Q: How does a binder grip a helix that displays a phenylalanine and a histidine among arginines and acidic residues? It has to accommodate both the rings and the charges around them. That is the problem posed by this site on ribosome hibernation promoting factor from Candidatus Accumulibacter. The binder is a nanobody.

Target sequence: MQIFIQTQGFDLSPGLREHVERRIHFALDRASESVRKVSVRLSDVNGPRGGEDKRCRIQLGLPGAADVLIDATELDLYVAIDRAADRAGRTLARQLARQREYRHERPHGADTHAATLGDAAA

Starting nanobody: EVQLVESGGGLVQPGGSLTLSCAASGFTFSSYIMAWYRQAPGKKRELVAGIFRGGWTFYMDSVKGRFTISRDNAKNSVYLQMNSLRAEDTAVYYCARYGPEAKGFDEVDHWGQGTLVTVSS

Modelled complex:
């Protein structure tokens, strides 16, 4: 499981990188063999405005399935990271459980193409 | 039945080195996140270092560059190599296992008995 972190509008400090890596590893470690790539994008939309301007986007690359996308926006960047990581862990667990059920309950061999539209659900 | 047994603690002079070991039994060791914590007299127990299933490691700032956590899944063991020891490193060191569904450092589900490290002043 590789973690890539990008920032938009500010620098990626060592403390911020460490926080992201810890929270991602805790959230995803149980399923780390099912995740090839974790892309984390951090941004400060419109600079130092009031309101919920700090955004954390997490994209999980899964073998044989659609990517999982998580998006959290908060007043505090660290809170946005924490909530996005927590949601990513929960969403990944649900997605993997659905993949196991979906594989066991695959549409009949004669009509397999009609059942693929729901694979990307969060 | 889960057991974590620490060893390697002792008395050492400032600037010295020690290696702590934690022997694990009663569970599938390779499937768990492991850590070392420490508790100095009169202080709260604090995370020192952690090691994840994939080998990713984490350290508290005050020990970075001086301490190294490692694991050997074949021997069901976790190690803490401590170099350049200082008086403030004096504490009881605990081996810790996180629960299988832990989401943060506050979710340790099993502790060892601890091993005392004393750095003489």
């Amino acid at each position: 499981m590789q973690i890539f972190i990008q920032t938009q509008g500010f620098d990626l400090s060592p403390g911020l990188r460490e926080h992201v890596e810890r929270r991602i590893h805790f959230a995803l470690d149980r399923a780390s063999e099912s995740v090839r790539k974790v892309s984390v994008r951090l941004s400060d939309v419109n600079g130092p405005r009031g309101g919920e301007d700090k955004r954390c986007r997490i994209q999980l690359g899964l073998p044989g399935a659609a990517d999982v996308l998580i998006d959290a926006t908060e007043l505090d960047l660290y809170v946005a990271i924490d909530r996005a990581a927590d949601r990513a862990g929960r969403t990944l667990a649900r997605q993997l459980a659905r993949q196991r059920e979906y594989r066991h309950e695959r549409p009949h061999g004669a009509d397999t193409h009609a059942a693929t539209l729901g694979d990307a659900a969060a | 039945e889960v057991q974590l047994v620490e060893s390697g603690g002792g008395l050492v002079q400032p600037g010295g080195s020690l290696t702590l070991s934690c022997a694990a039994s009663g569970f599938t060791f390779s499937s768990y996140i492991m850590a070392w914590y420490r508790q100095a007299p009169g202080k709260k127990r604090e995370l020192v270092a952690g090691i994840f299933r994939g080998g990713w490691t984490f350290y508290m700032d005050s020990v970075k560059g001086r301490f190294t956590i490692s694991r050997d899944n074949a021997k069901n063991s976790v190690y803490l190599q401590m170099n350049s020891l200082r008086a403030e490193d004096t504490a009881v060191y605990y081996c810790a296992r996180y629960g299988p569904e832990a989401k943060g450092f506050d979710e340790v589900d099993h502790w060892g008995q601890g091993t005392l490290v004393t750095v003489s002043s």

A: The structures and binding effects here are all computed predictions, not measurements. Each candidate is compared with the parent sequence, meaning the best design up to that point. Residues are numbered sequentially along each chain, not by an antibody scheme.

Q: The binder's Phe52, in CDR2, lies against the target's His25, Phe26 and Asp29. Does Phe52Asn hurt or help binding?

A: It is predicted to hurt badly. The candidate has no reliable bound arrangement. A small, polar amide probably cannot replace the broad surface that phenylalanine offers the target's rings.

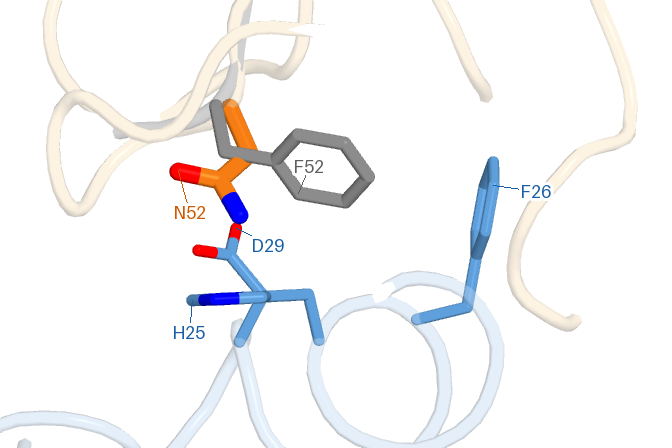
Phe52Asn laid onto the parent's pose beside target His25, Phe26 and Asp29, with the old side chain gray, the new one orange and target residues blue. Here and below, any dashes link polar atoms that lie close in one sampled model; the description keeps to bonds found in a majority of the models.

Q: Trp56, also in the binder's CDR2, covers target Glu21, Arg22 and His25. Is Trp56Gln a gain or a loss?

A: A predicted loss, and the binder's placement becomes uncertain. Glutamine can still donate a hydrogen bond, but it lacks the flat aromatic face that likely suits this stretch of helix.

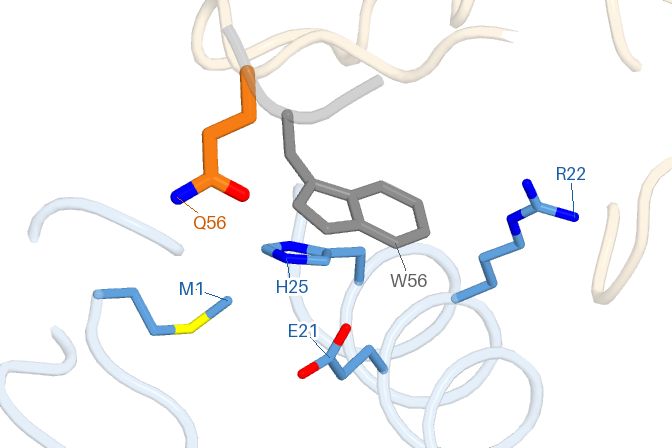
Trp56Gln with target Glu21, Arg22 and His25.

Q: The binder's Phe58, in CDR2, rests against target Arg22. Verdict on Phe58His?

A: Beneficial in the predictions, so it enters the parent sequence. His58 touches target Glu18 instead and hydrogen-bonds to it, while binder Tyr98 loses contact with target Phe26. The advantage may come from keeping a ring while adding a donor for the nearby carboxylate.

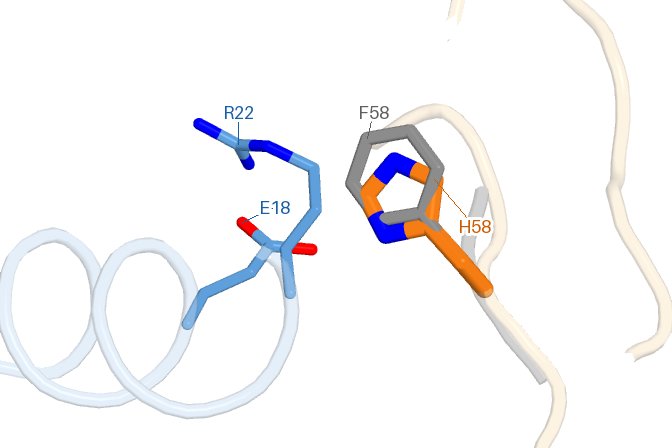
Phe58His with target Glu18 and Arg22.

Q: In the binder's CDR3, Lys103 has a backbone hydrogen bond with target Arg23 and a salt bridge to Asp86, though it sits near the target's positive Arg90. Does Lys103Pro help or hurt?

A: It hurts predicted binding severely, leaving no trustworthy pose. Proline removes the charge, lacks a backbone NH and restricts the loop's shape. Any of these could outweigh the relief from repulsion.

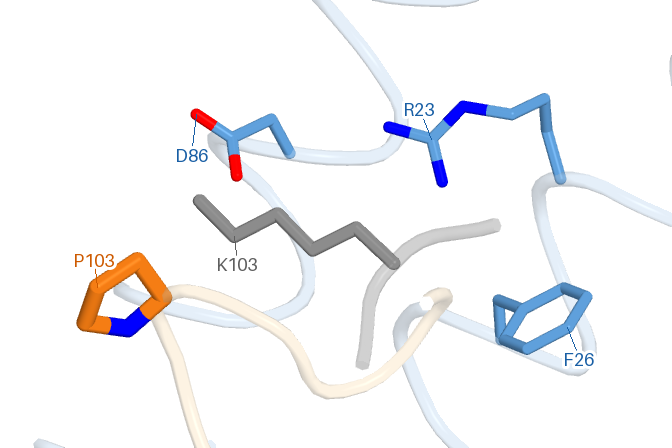
Lys103Pro laid onto the parent's pose, with target Arg23, Phe26 and Asp86.

Q: Binder Trp56 now hydrogen-bonds to target His25 as well as touching Glu21, Arg22 and His25. Is Trp56Tyr a gain or a loss?

A: Seemingly a wash in the models, so tryptophan stays. Tyrosine keeps only the packing against His25. Given the glutamine result, an aromatic face over that histidine may be what matters most.

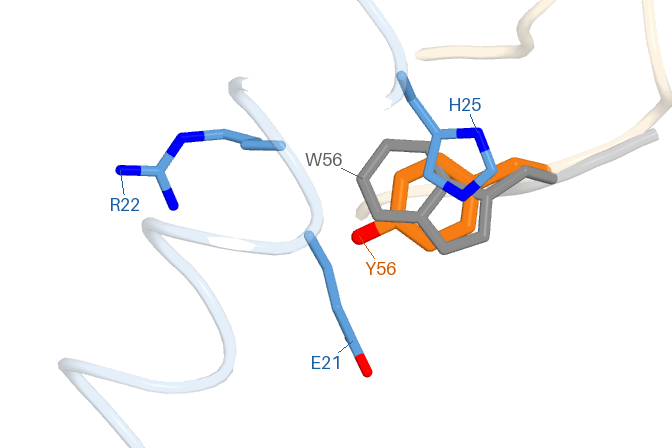
Trp56Tyr with target Glu21, Arg22 and His25.

Q: Ile33, in the binder's CDR1, contacts target Phe26. Verdict on Ile33His?

A: Strongly detrimental, by prediction. No dependable complex emerges, but a polar, planar ring is plausibly a poor substitute for a compact hydrocarbon beside Phe26.

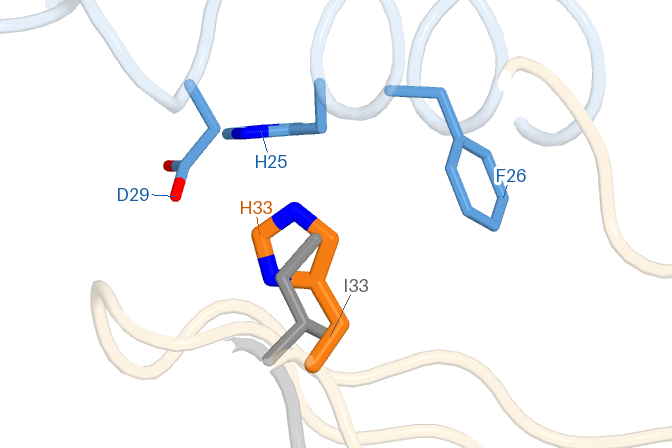
Ile33His with target His25, Phe26 and Asp29.

Q: The binder's Gly104, in CDR3, only grazes target Phe26. Does Gly104Ser hurt or help?

A: It helps predicted binding and is carried forward with His58. Serine also just grazes Phe26, and binder Arg53 now lies near target Arg30, a like charge, so the contacts do not explain the gain. Replacing glycine might steady the loop.

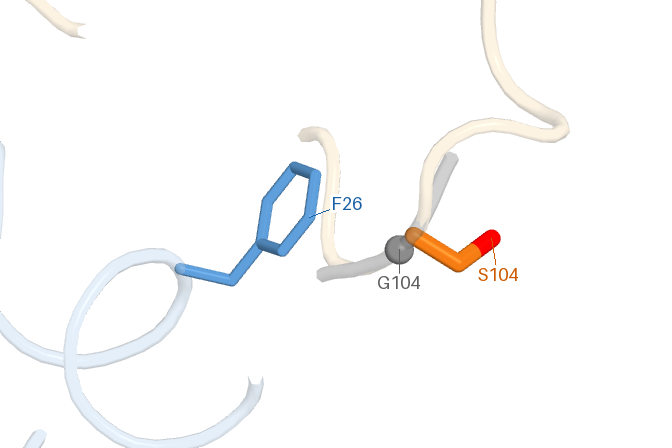
Gly104Ser with target Phe26.

Q: Next door, binder Phe105 sits against target Arg22 and Phe26. Is Phe105Met a gain or a loss?

A: A computed loss. Methionine reaches the same residues, so touching them is apparently not enough. A rigid ring probably fits against arginine and phenylalanine better than a flexible thioether chain does.

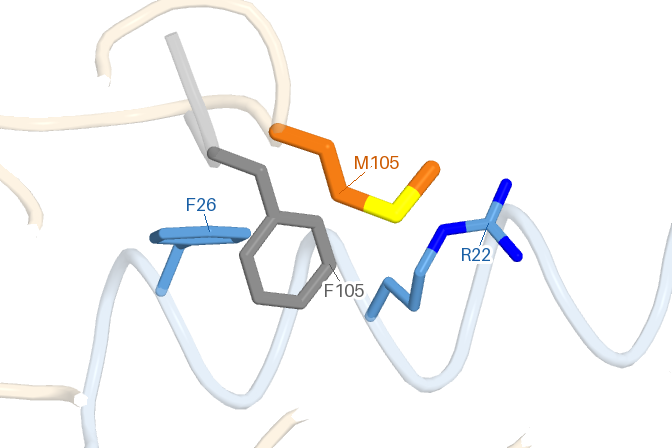
Phe105Met with target Arg22 and Phe26.

Q: Tyr98, in the binder's CDR3, has no consistent target contact in the parent sequence. Verdict on Tyr98Leu?

A: Beneficial as modelled, and it joins His58 and Ser104. Leu98 meets target Phe26. Elsewhere, binder His58 gains contact with target Arg22, while binder Trp56 loses its hydrogen bond to target His25. The smaller, nonpolar side chain may settle more easily beside Phe26.

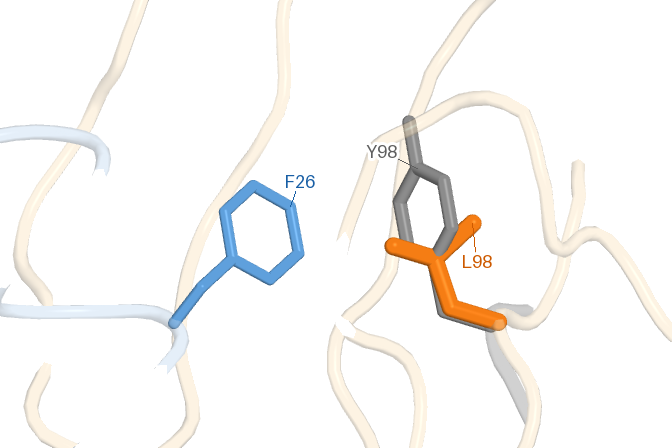
Tyr98Leu with target Phe26.

Q: Binder Trp56 still spans target Glu21, Arg22 and His25. Does Trp56Asp help or hurt?

A: It is expected to hurt greatly. Aspartate touches His25 and hydrogen-bonds to it, but no longer reaches the others. That bond seems a poor trade for an aromatic surface, and a negative charge near target Glu21 may add to the cost.

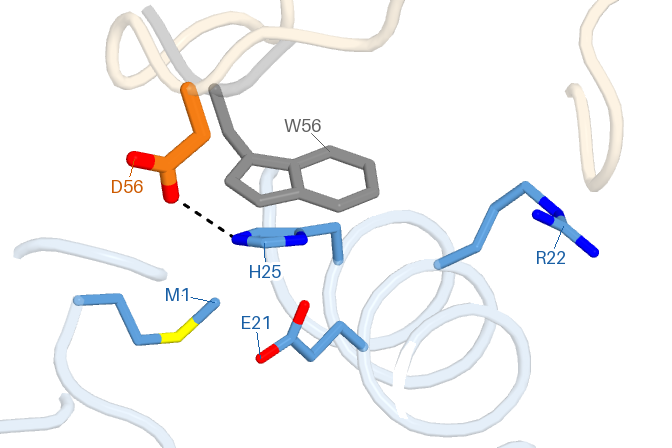
Trp56Asp with target Glu21, Arg22 and His25.

Q: The binder's Pro100, in CDR3, brushes target Arg30. Is Pro100Arg a gain or a loss?

A: Neither, according to the predictions, and proline stays. The new arginine brings its positive charge close to Arg30 without an evident penalty, perhaps because water screens charges at the edge of the interface.

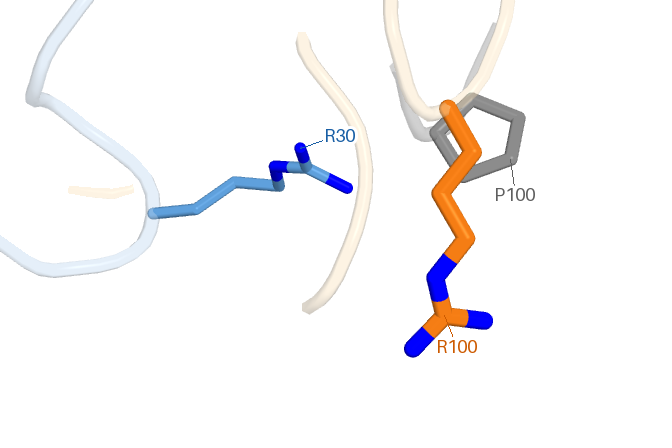
Pro100Arg with target Arg30.

Q: In the present parent sequence, binder Phe52 still meets target His25, Phe26 and Asp29. Verdict on Phe52Asn in this background?

A: Again highly detrimental to predicted binding, with no settled placement. The mutations adopted in between apparently cannot make up for losing this ring.

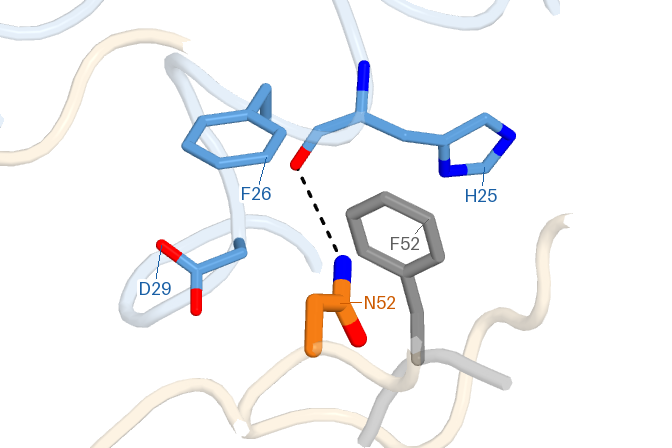
Phe52Asn with target His25, Phe26 and Asp29.

Q: Binder Ser104 makes only glancing contact with target Phe26. Does Ser104Val hurt or help?

A: Neither, as computed, so serine is kept. Valine lightly touches target Arg23 and Phe26, and binder His58 loses its contact with target Arg22. Serine's hydroxyl therefore looks dispensable, which fits the idea that either residue restrains the loop more than glycine does.

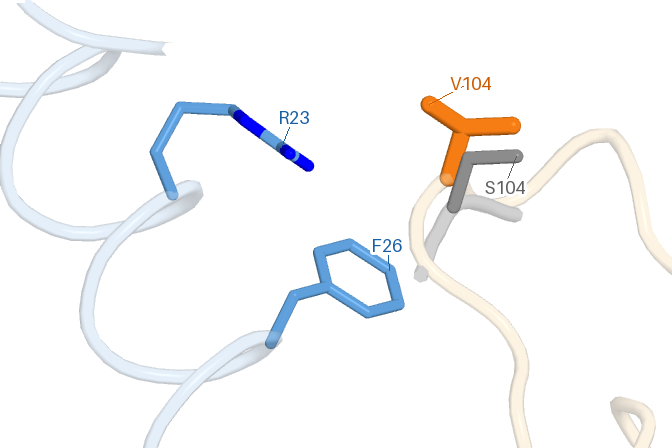
Ser104Val with target Arg23 and Phe26.

Q: Back at binder Phe105, which leans on target Arg22 and Phe26, is Phe105Arg a gain or a loss?

A: A large predicted loss, with no credible docking. Arginine would put a positive charge near Arg22 while taking a nonpolar partner from Phe26. That may be why it costs more than methionine does.

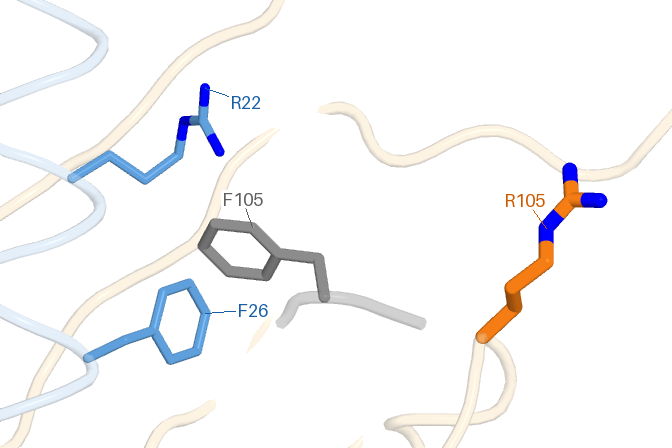
Phe105Arg laid onto the parent's pose, with target Arg22 and Phe26.

Q: Binder Phe52 touches the target's acidic Asp29 along with His25 and Phe26. Verdict on Phe52Arg?

A: Severely detrimental in the models, and the bound geometry is unresolved. Arginine could in principle pair with Asp29, but this result and the asparagine one suggest that the position needs to cover the target's rings with nonpolar surface.

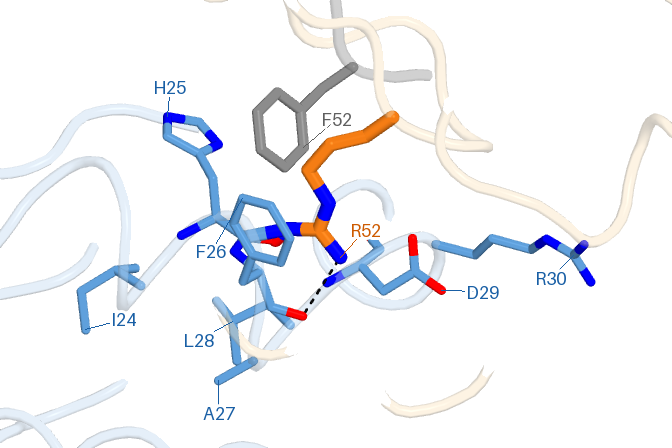
Phe52Arg with the target stretch from Ile24 to Arg30, including His25, Phe26 and Asp29.

Q: Binder Ile33 remains against target Phe26. Does Ile33Trp help or hurt?

A: It hurts predicted binding a great deal. Tryptophan touches target Phe26, Asp29 and Arg30 and hydrogen-bonds to Asp29. Binder Arg53 gains a hydrogen bond to target Ser32 and a salt bridge to target Glu33 while escaping the charge of Arg30, and binder Gly99 gains a backbone hydrogen bond to Arg30. However, binder Arg53 and Gly54 both lose their backbone hydrogen bonds with Asp29. The bulky ring may push CDR2 out of place, at a cost the new contacts do not repay.

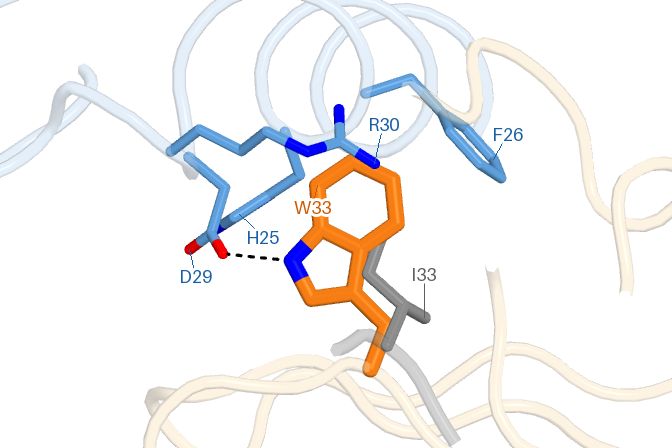
Ile33Trp with target His25, Phe26, Asp29 and Arg30.

Q: Which candidate ranks highest overall?

A: The one carrying Phe58His/Tyr98Leu/Gly104Ser. It is predicted to bind far better than the starting nanobody, although confidence in its modelled interface is only moderate.

Its sequence: EVQLVESGGGLVQPGGSLTLSCAASGFTFSSYIMAWYRQAPGKKRELVAGIFRGGWTHYMDSVKGRFTISRDNAKNSVYLQMNSLRAEDTAVYYCARLGPEAKSFDEVDHWGQGTLVTVSS

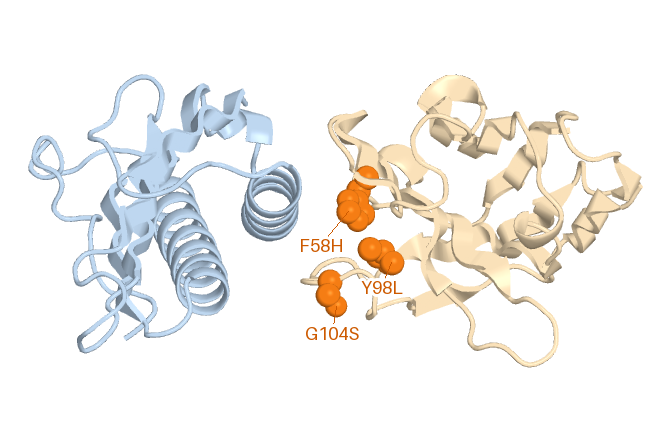
The whole final complex, with the target pale blue, the binder pale orange and the side chains of Phe58His/Tyr98Leu/Gly104Ser as orange spheres.

Q: What does this target want from a binder?

A: The predictions favor a close-fitting nonpolar surround for target Phe26, built from binder Ile33, Phe52, Leu98 and Phe105. Among the residues compared, phenylalanine does best at 52 and 105, and compact aliphatic side chains do best at 33 and 98. Binder position 56 favors an aromatic ring over target His25, with tryptophan and tyrosine about equal.

Around that core, the models favor histidine at binder position 58, within reach of target Glu18 and Arg22, and lysine over proline at 103. Serine or valine suits 104 better than glycine, while 100 accepts proline or arginine. The modelled rim also includes backbone hydrogen bonds from binder Arg53 and Gly54 to target Asp29, and salt bridges from binder Arg53, Lys64 and Glu101 to target Asp29, Glu18 and Arg30, respectively, though no mutation tests these directly.

For predicted binding, avoid polar or charged replacements at binder positions 33, 52 and 105, giving up the ring at 56 or 105, tryptophan's bulk at 33, and proline at 103. An added hydrogen bond seems worthwhile only when the fit around the target's rings is preserved.